Antibody variants against a bacterial carboxymuconolactone decarboxylase-like domain-containing protein

The target is a bacterial carboxymuconolactone decarboxylase-like domain-containing protein: MDQDLFEKGLAQRKATLGAEYVEKNLAAADDFTRPFQETMTAWCWGFGWGDDVIDAKTRSMMNLAMIGALGKMTEWETHCRGAVTNGVSKEEIRAIIHVIGIYCGVPQALECFRVAKKVLAEADL

The starting antibody Fv, numbered sequentially along each chain, is: VH: QVQLVQSGAEVKKPGSSVKVSCKASGGIARVDIISWVRQAPGQGLEYLGEVFLNGGFTNYNKKFKGRVTITADKSTSTAYMELSSLRSEDTAVYYCARTLYSSKISTFGLAYWGQGTMVTVSS VL: DVVMTQSPLSLPVTLGQPASISCRSSQSPPYKYLRNYLNWFQQRPGQSPRRLIYKVSNRDSGVPDRFSGSGSGTDFTLKISRVEAEDVGVYYCMQSDPFTYTFGQGTKLEIK

The predicted pose of the binder on its target:
């Protein structure tokens, strides 16, 4: 794992999710979880998000669909906040949840709506 | 050419606040960070905090949290640093510095520097 | 808190002779991939700081090859192979941590 890739990934992660959130997660890491935090920062945020072929807004929209399909609601909430930061609109979030409902089921879409309402209210949207 | 142009020198009274601007030009990157560093006369460099121009997130040196506010205007590529409740000890040159990351470039921390803004706090 | 300690704080040097500045970090960053992210800055009299070296040993564009950086862990060195008159100024090391930057106290290089 490239040290430069980790630093680039850390900057990308902070740019999308906010430095305070990222600091909390890194501070909570211990010997058991730290290697995964390091790898994820470099791989996901450095290698993945650091590639300009797909812009940050589009990456957020793709992530909302995929994480929504997996039903991982803690991560969905985090990425929903990141999506707002990256310029994904309230209407676009609704449209993404509709796609989740069509292909993954109404109960999963209802979970995403519940979380999205919370995130949008926090952003005064 | 990457350039950082700061606002002009300021003379302030104790208890007031100051807002210094830093306009960035040149360089386009998905991650674009403006950091603030100060230097009191005859003293070393001290990091204050930073802002991500593209999303507006900030990060502050804990020593200055509560007194410093850093903001960004993405449409003008300008960062602002406001320091409140000024004291004579805040007399310093305030610098902005820039860090850029994209798929093709990683400058790493504080690659480019502004010309500095002298802030004098006196009664 | 991380403390960066430079040595010496004042460095008088004869023109054409080598110079060496040490920088010690009180601790390495907790994440192994951030180790060796030490930078060196030069501040000539009356000017803004200028980055010379990033990531321990990489010279920035336009920096003369008489400047070199080395080190690892908590101990780092900036060397100037032959000091020239234009090298007068204050030199700072800086460690990049995940959420802050920490500068050394500075080393004032003077021609004696």
């Amino acid at each position: 794992m490239d040290q430069d890739l980790f630093e680039k990934g850390l900057a990308q992660r902070k740019a999308t999710l906010g430095a305070e959130y990222v600091e909390k997660n890194l501070a909570a890491a211990d010997d058991f979880t730290r290697p995964f935090q390091e790898t994820m920062t470099a791989w996901c945020w450095g290698f993945g998000w650091g590639d300009d072929v797909i812009d940050a807004k589009t990456r957020s929209m793709m992530n909302l669909a995929m994480i929504g399909a997996l039903g991982k609601m803690t991560e969905w909430e985090t990425h929903c906040r990141g999506a707002v930061t990256n310029g994904v609109s309230k209407e676009e979030i609704r449209a993404i949840i509709h796609v989740i409902g069509i292909y993954c089921g109404v109960p999963q879409a209802l979970e995403c709506f519940r979380v999205a309402k919370k995130v949008l209210a926090e952003a005064d949207l | 050419q990457v350039q950082l142009v700061q606002s002009g020198a300021e003379v302030k009274k104790p208890g007031s606040s100051v807002k210094v601007s830093c306009k960035a030009s040149g360089g386009i990157a998905r991650v674009d960070i403006i950091s603030w560093v100060r230097q009191a006369p005859g003293q070393g460099l001290e990091y204050l905090g930073e802002v991500f121009l593209n999303g507006g997130f900030t990060n502050y040196n804990k020593k200055f949290k509560g007194r410093v506010t850093i903001t960004a205007d993405k449409s003008t590529s300008t960062a602002y640093m406001e320091l409140s409740s000024l004291r004579s000890e805040d007399t310093a040159v305030y610098y902005c510095a820039r860090t850029l990351y994209s798929s093709k470039i990683s400058t790493f921390g504080l690659a480019y520097w502004g010309q500095g803004t002298m802030v004098t706090v006196s009664s | 808190d991380v403390v960066m300690t430079q040595s010496p704080l004042s460095l008088p040097v004869t023109l054409g002779q080598p110079a060496s500045i040490s920088c010690r970090s009180s601790q390495s960053p907790p994440y192994k991939y951030l180790r060796n992210y030490l930078n060196w800055f030069q501040q000539r009299p009356g000017q803004s700081p200028r980055r010379l070296i990033y990531k321990v040993s990489n010279r920035d564009s336009g920096v003369p090859d008489r400047f070199s950086g080395s080190g690892s862990g908590t101990d780092f060195t900036l060397k100037i192979s032959r000091v020239e008159a234009e090298d007068v100024g204050v030199y700072y090391c800086m460690q990049s941590d995940p959420f802050t930057y920490t500068f050394g106290q500075g080393t004032k290089l003077e021609i004696k």

All structures and effects on binding described here are computed estimates, untested by experiment.

What does heavy G55T with light Y31E do? Heavy G55 grazes target T85, while light Y31 rests against target F6, L26, R34 and E38 and hydrogen-bonds to the L26 backbone. The pair is expected to enhance affinity and becomes the current lead. The threonine contacts target A15 and T85 and bonds to the A15 backbone, and the glutamate forms a salt bridge with target R34. Either could offset the lost tyrosine contacts, so neither earns the credit alone.

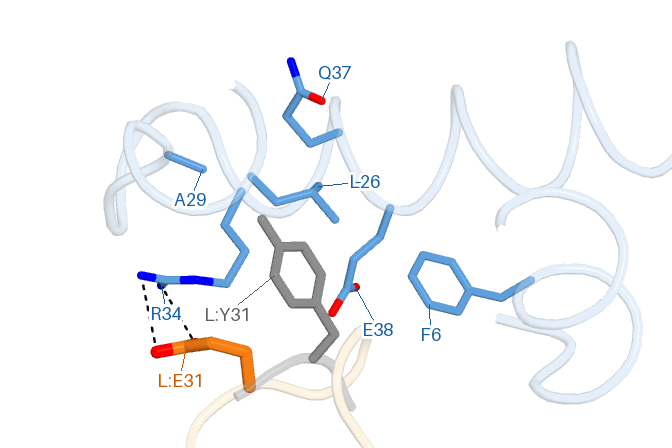
Light Y31E is shown with the old side chain gray, the new one orange, and target residues including F6, L26, R34 and E38 blue. In every panel, a dashed line is a polar contact in that particular model; the text follows the consensus of the predictions, so the two can differ.

How does light R35Y fare, given that the arginine touches target Q3 and bonds to it through its own backbone? Predicted binding is about the same, and the current lead stays. The tyrosine only brushes target Q3 and F6, suggesting that this side chain contributes little.

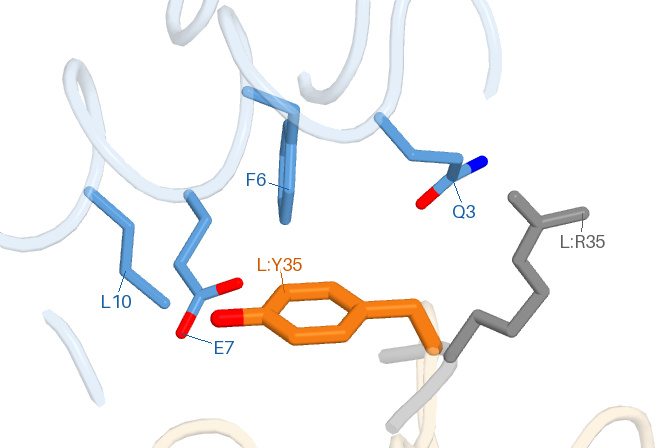
Light R35Y is shown beside target Q3, F6, E7 and L10.

Heavy R30 forms a salt bridge with target D52, bonds to the backbones of target W49, D51 and I54, and touches Q12, D55 and A56. What follows from heavy R30N? The mutant scores about level with the current lead and is not kept. Asparagine merely skims this patch. Relief of repulsion from nearby target R59 may compensate, as may new hydrogen bonds elsewhere to target E7 and Q3.

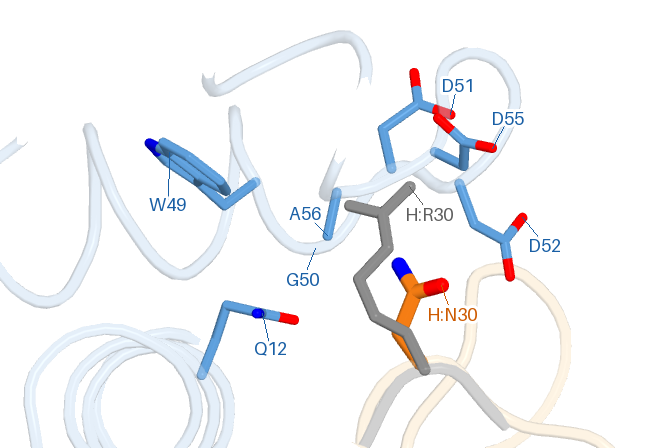
Heavy R30N is shown among target Q12, W49, G50, D51 and D52.

What about heavy S102L, where the serine's backbone in CDR-H3 hydrogen-bonds to target K8? Predicted binding is far weaker, and serine stays. The model cannot place this mutant reliably, so crowding by the larger leucine is only a guess.

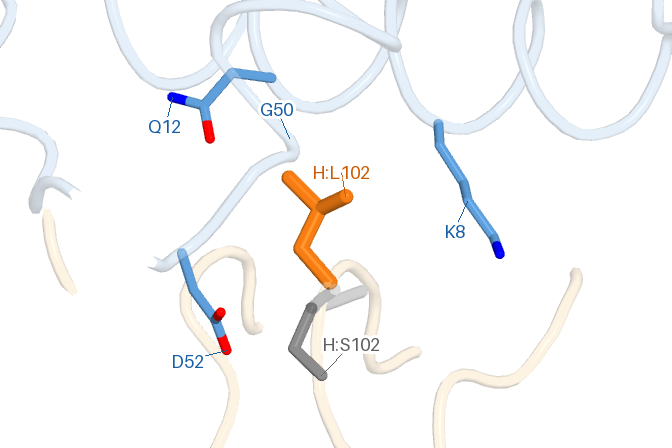
Heavy S102L is shown near target K8, Q12, G50 and D52.

Heavy T55 contacts target A15 and T85, and heavy S102 bonds to target K8. What happens with heavy T55V/S102N? By the model, this mutant is far less likely to bind, and it is dropped. No dependable structure emerges. Valine lacks the hydroxyl that bonds to the target A15 backbone, and asparagine is larger than serine, so either replacement could be responsible.

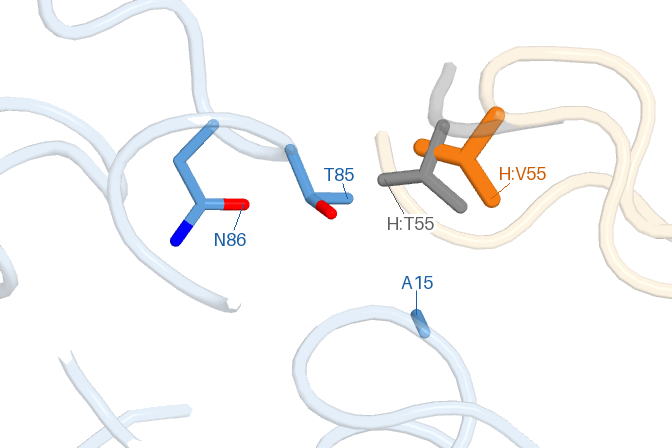
Heavy T55V is shown with target A15, T85 and N86.

Does light Y33H matter, when the tyrosine lies against target F6 and E38? The predicted effect is neutral, leaving the current lead in place. Histidine touches target M1 and E38 and hydrogen-bonds to the latter, plausibly an even exchange for the aromatic contact with F6.

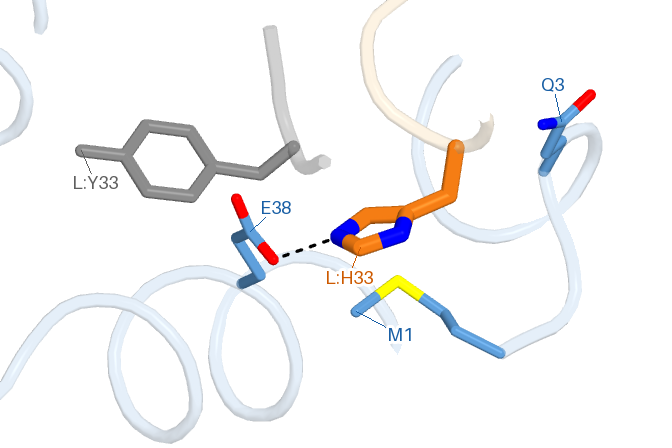
Light Y33H is shown near target M1, Q3 and E38, with the old binder laid onto the new pose.

What comes of heavy T55Y with light L34V? The threonine sits against target A15 and T85, bonded to the A15 backbone, while the leucine just reaches target F6. The predicted effect is strongly negative, and both replacements are discarded. There is no trustworthy pose to inspect. Tyrosine may be too bulky here, but its effect cannot be separated from the valine's.

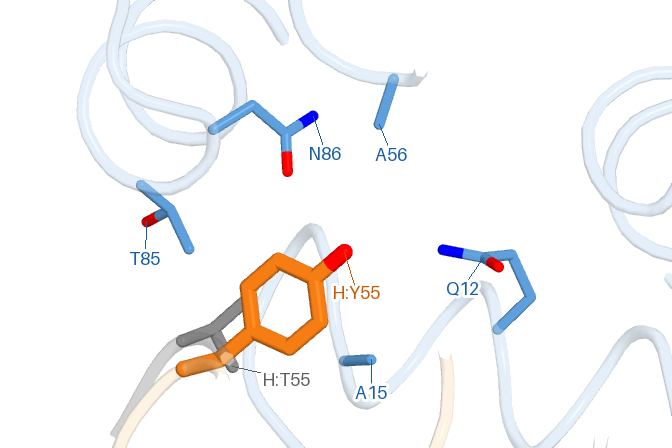
Heavy T55Y is shown among target Q12, A15, A56, T85 and N86.

Light Y37 leans on target Q3 and E7 and hydrogen-bonds to both the backbone and side chain of target D4. How does light Y37S compare? Predicted binding is stronger, making this the current lead. Serine bonds to target Q3, while light L34 gains contact with target E7 and light F99 with target A19. Removing the ring may let neighboring residues settle closer to the target.

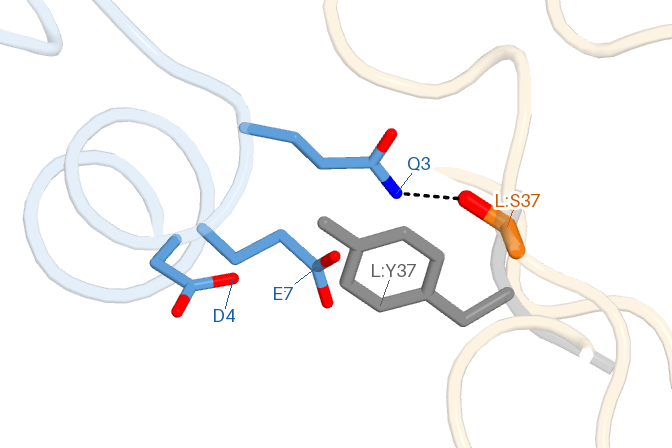
Light Y37S is shown beside target Q3, D4 and E7.

What is the effect of heavy F52S, in CDR-H2, where the ring covers target K14 and A15? It is expected to reduce affinity, so phenylalanine remains. Serine scarcely reaches target A15, probably leaving bare the nonpolar surface offered by that alanine and the lysine's carbon chain.

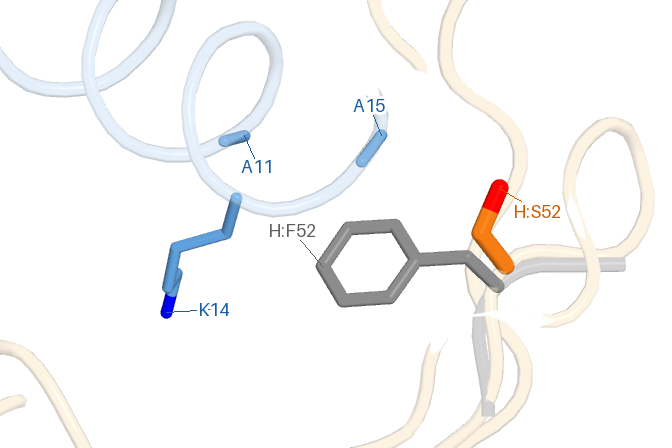
Heavy F52S is shown with target A11, K14 and A15.

How does heavy R30L fare, replacing the arginine that pairs with target D52 and bonds to the surrounding backbone? It scores far below the current lead and is set aside. Leucine touches target G50 and D52 without hydrogen bonds. Heavy S103 also loses its backbone bond to target D52, and heavy K62 its salt bridge with target E23. Since asparagine is tolerated in an earlier lead, the likely problem is a nonpolar group against a polar, acidic patch, more than the loss of charge.

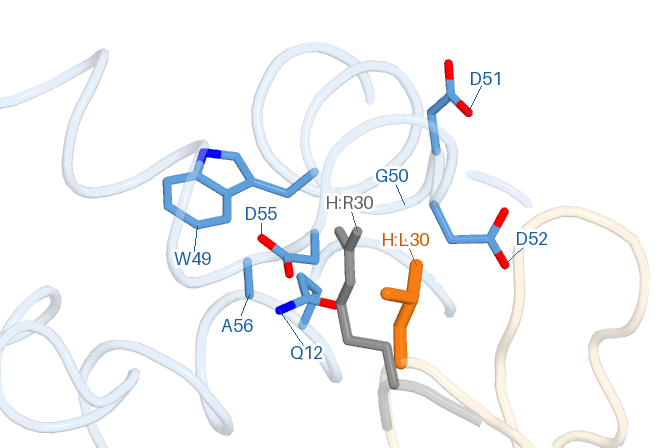
Heavy R30L is shown among target W49, G50, D51, D52 and D55.

What if heavy R30S is combined with light E31Y? The arginine engages the patch around target D52, and the glutamate now rests on target F6. Predicted binding is weaker, and neither replacement is kept. Serine hydrogen-bonds to target D52, and tyrosine recovers its starting contacts. The cost may come from losing the arginine's reach, from removing the glutamate, or from both.

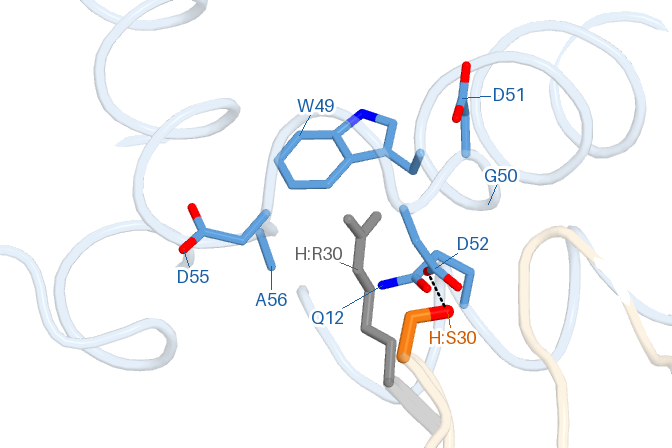
Heavy R30S is shown near target Q12, W49, D51, D52 and D55.

Heavy S102 bonds to target K8 through its own backbone, so what does heavy S102G do? The predicted effect is negative, and serine is retained. Glycine hardly meets target K8, and the contacts of heavy R30 shift. Its flexibility may loosen a loop shape that serine supports without adding bulk.

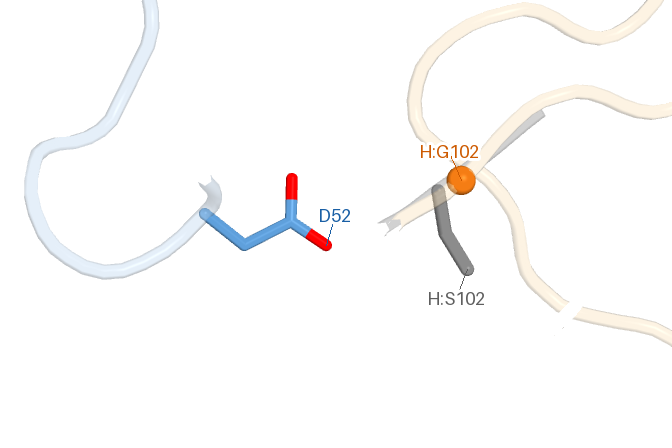
Heavy S102G is shown beside target D52.

Light F99, in CDR-L3, nestles among target K14, A19, V22, E23 and L26. What results from light F99N? The model finds this mutant less likely to bind, so the current lead stands. Asparagine touches and hydrogen-bonds to target E23 alone, apparently too little to replace a ring spread across a largely nonpolar surface.

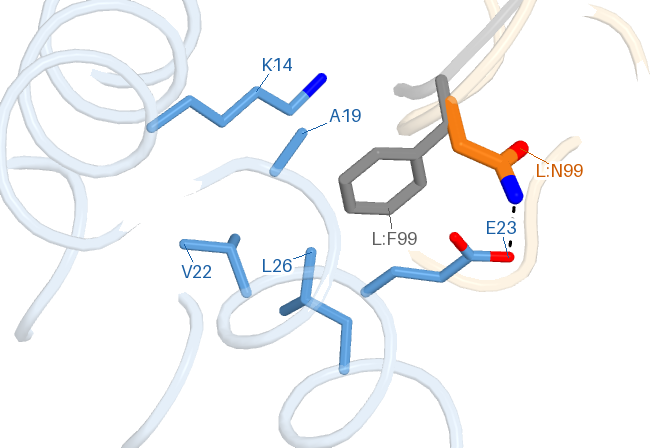
Light F99N is shown among target K14, A19, V22, E23 and L26.

How about heavy I33L with light L34F? The isoleucine grazes target A11, and the leucine contacts target F6 and E7. Expected affinity is essentially unchanged, and the pair is not adopted. Heavy L33 has no lasting target contact, while light F34 keeps the leucine's partners and adds target L10. The two effects may be small or may cancel.

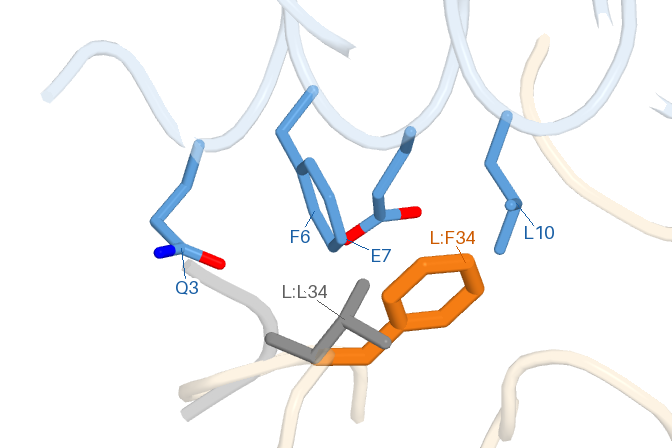
Light L34F is shown with target Q3, F6, E7 and L10.

Heavy F57 lies across target A15, L17, G18 and T85. What does heavy F57N bring? It scores above the current lead and takes its place. Asparagine gives up the ring's contacts for a hydrogen bond to the target A15 backbone. Exposed backbone near the end of a helix may suit a polar partner better than an aromatic one.

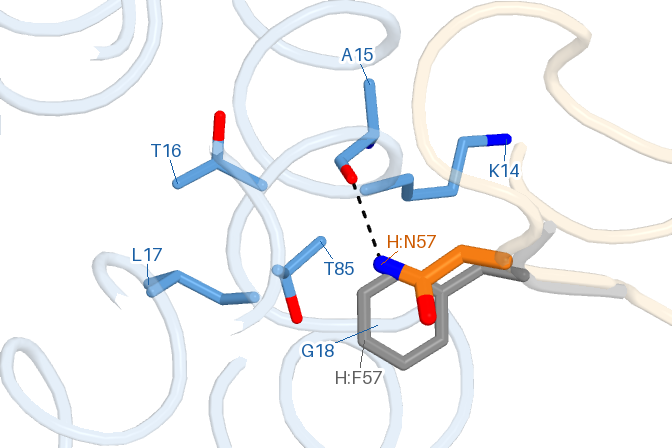
Heavy F57N is shown near target A15, L17, G18 and T85.

The best design overall carries heavy G55T/F57N and light Y31E/Y37S, and its predicted binding is far stronger than that of the start: VH: QVQLVQSGAEVKKPGSSVKVSCKASGGIARVDIISWVRQAPGQGLEYLGEVFLNTGNTNYNKKFKGRVTITADKSTSTAYMELSSLRSEDTAVYYCARTLYSSKISTFGLAYWGQGTMVTVSS VL: DVVMTQSPLSLPVTLGQPASISCRSSQSPPEKYLRNSLNWFQQRPGQSPRRLIYKVSNRDSGVPDRFSGSGSGTDFTLKISRVEAEDVGVYYCMQSDPFTYTFGQGTKLEIK

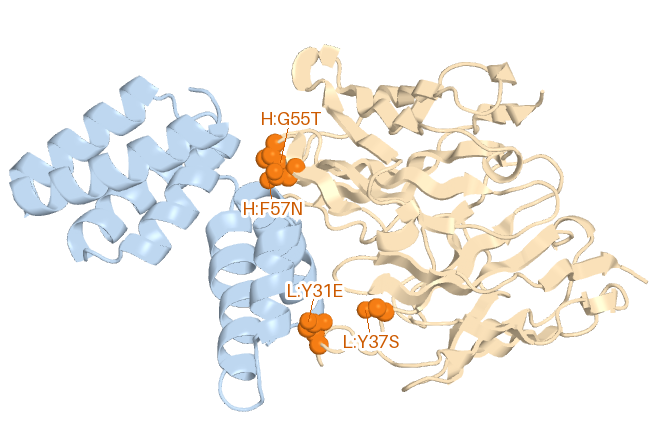
The whole final complex is shown with the target pale blue, the binder pale orange, and side chains that differ from the start as orange spheres.

The predictions favor aromatic rings at heavy 52 and light 99, covering target K14 and the nonpolar residues around it. Near the target A15 backbone, they favor compact hydrogen-bond donors: asparagine at heavy 57 and possibly threonine at heavy 55, whose gain is seen only together with glutamate at light 31. Serine is preferred to tyrosine at light 37, facing target Q3, and to glycine or leucine at heavy 102, facing target K8. The acidic patch around target D52 suits arginine or asparagine at heavy 30, while light 33 and 35 tolerate the replacements tried.

By the model, the things to avoid are a nonpolar side chain such as leucine at heavy 30, added bulk or flexibility at heavy 102, and small polar residues in place of the rings at heavy 52 and light 99.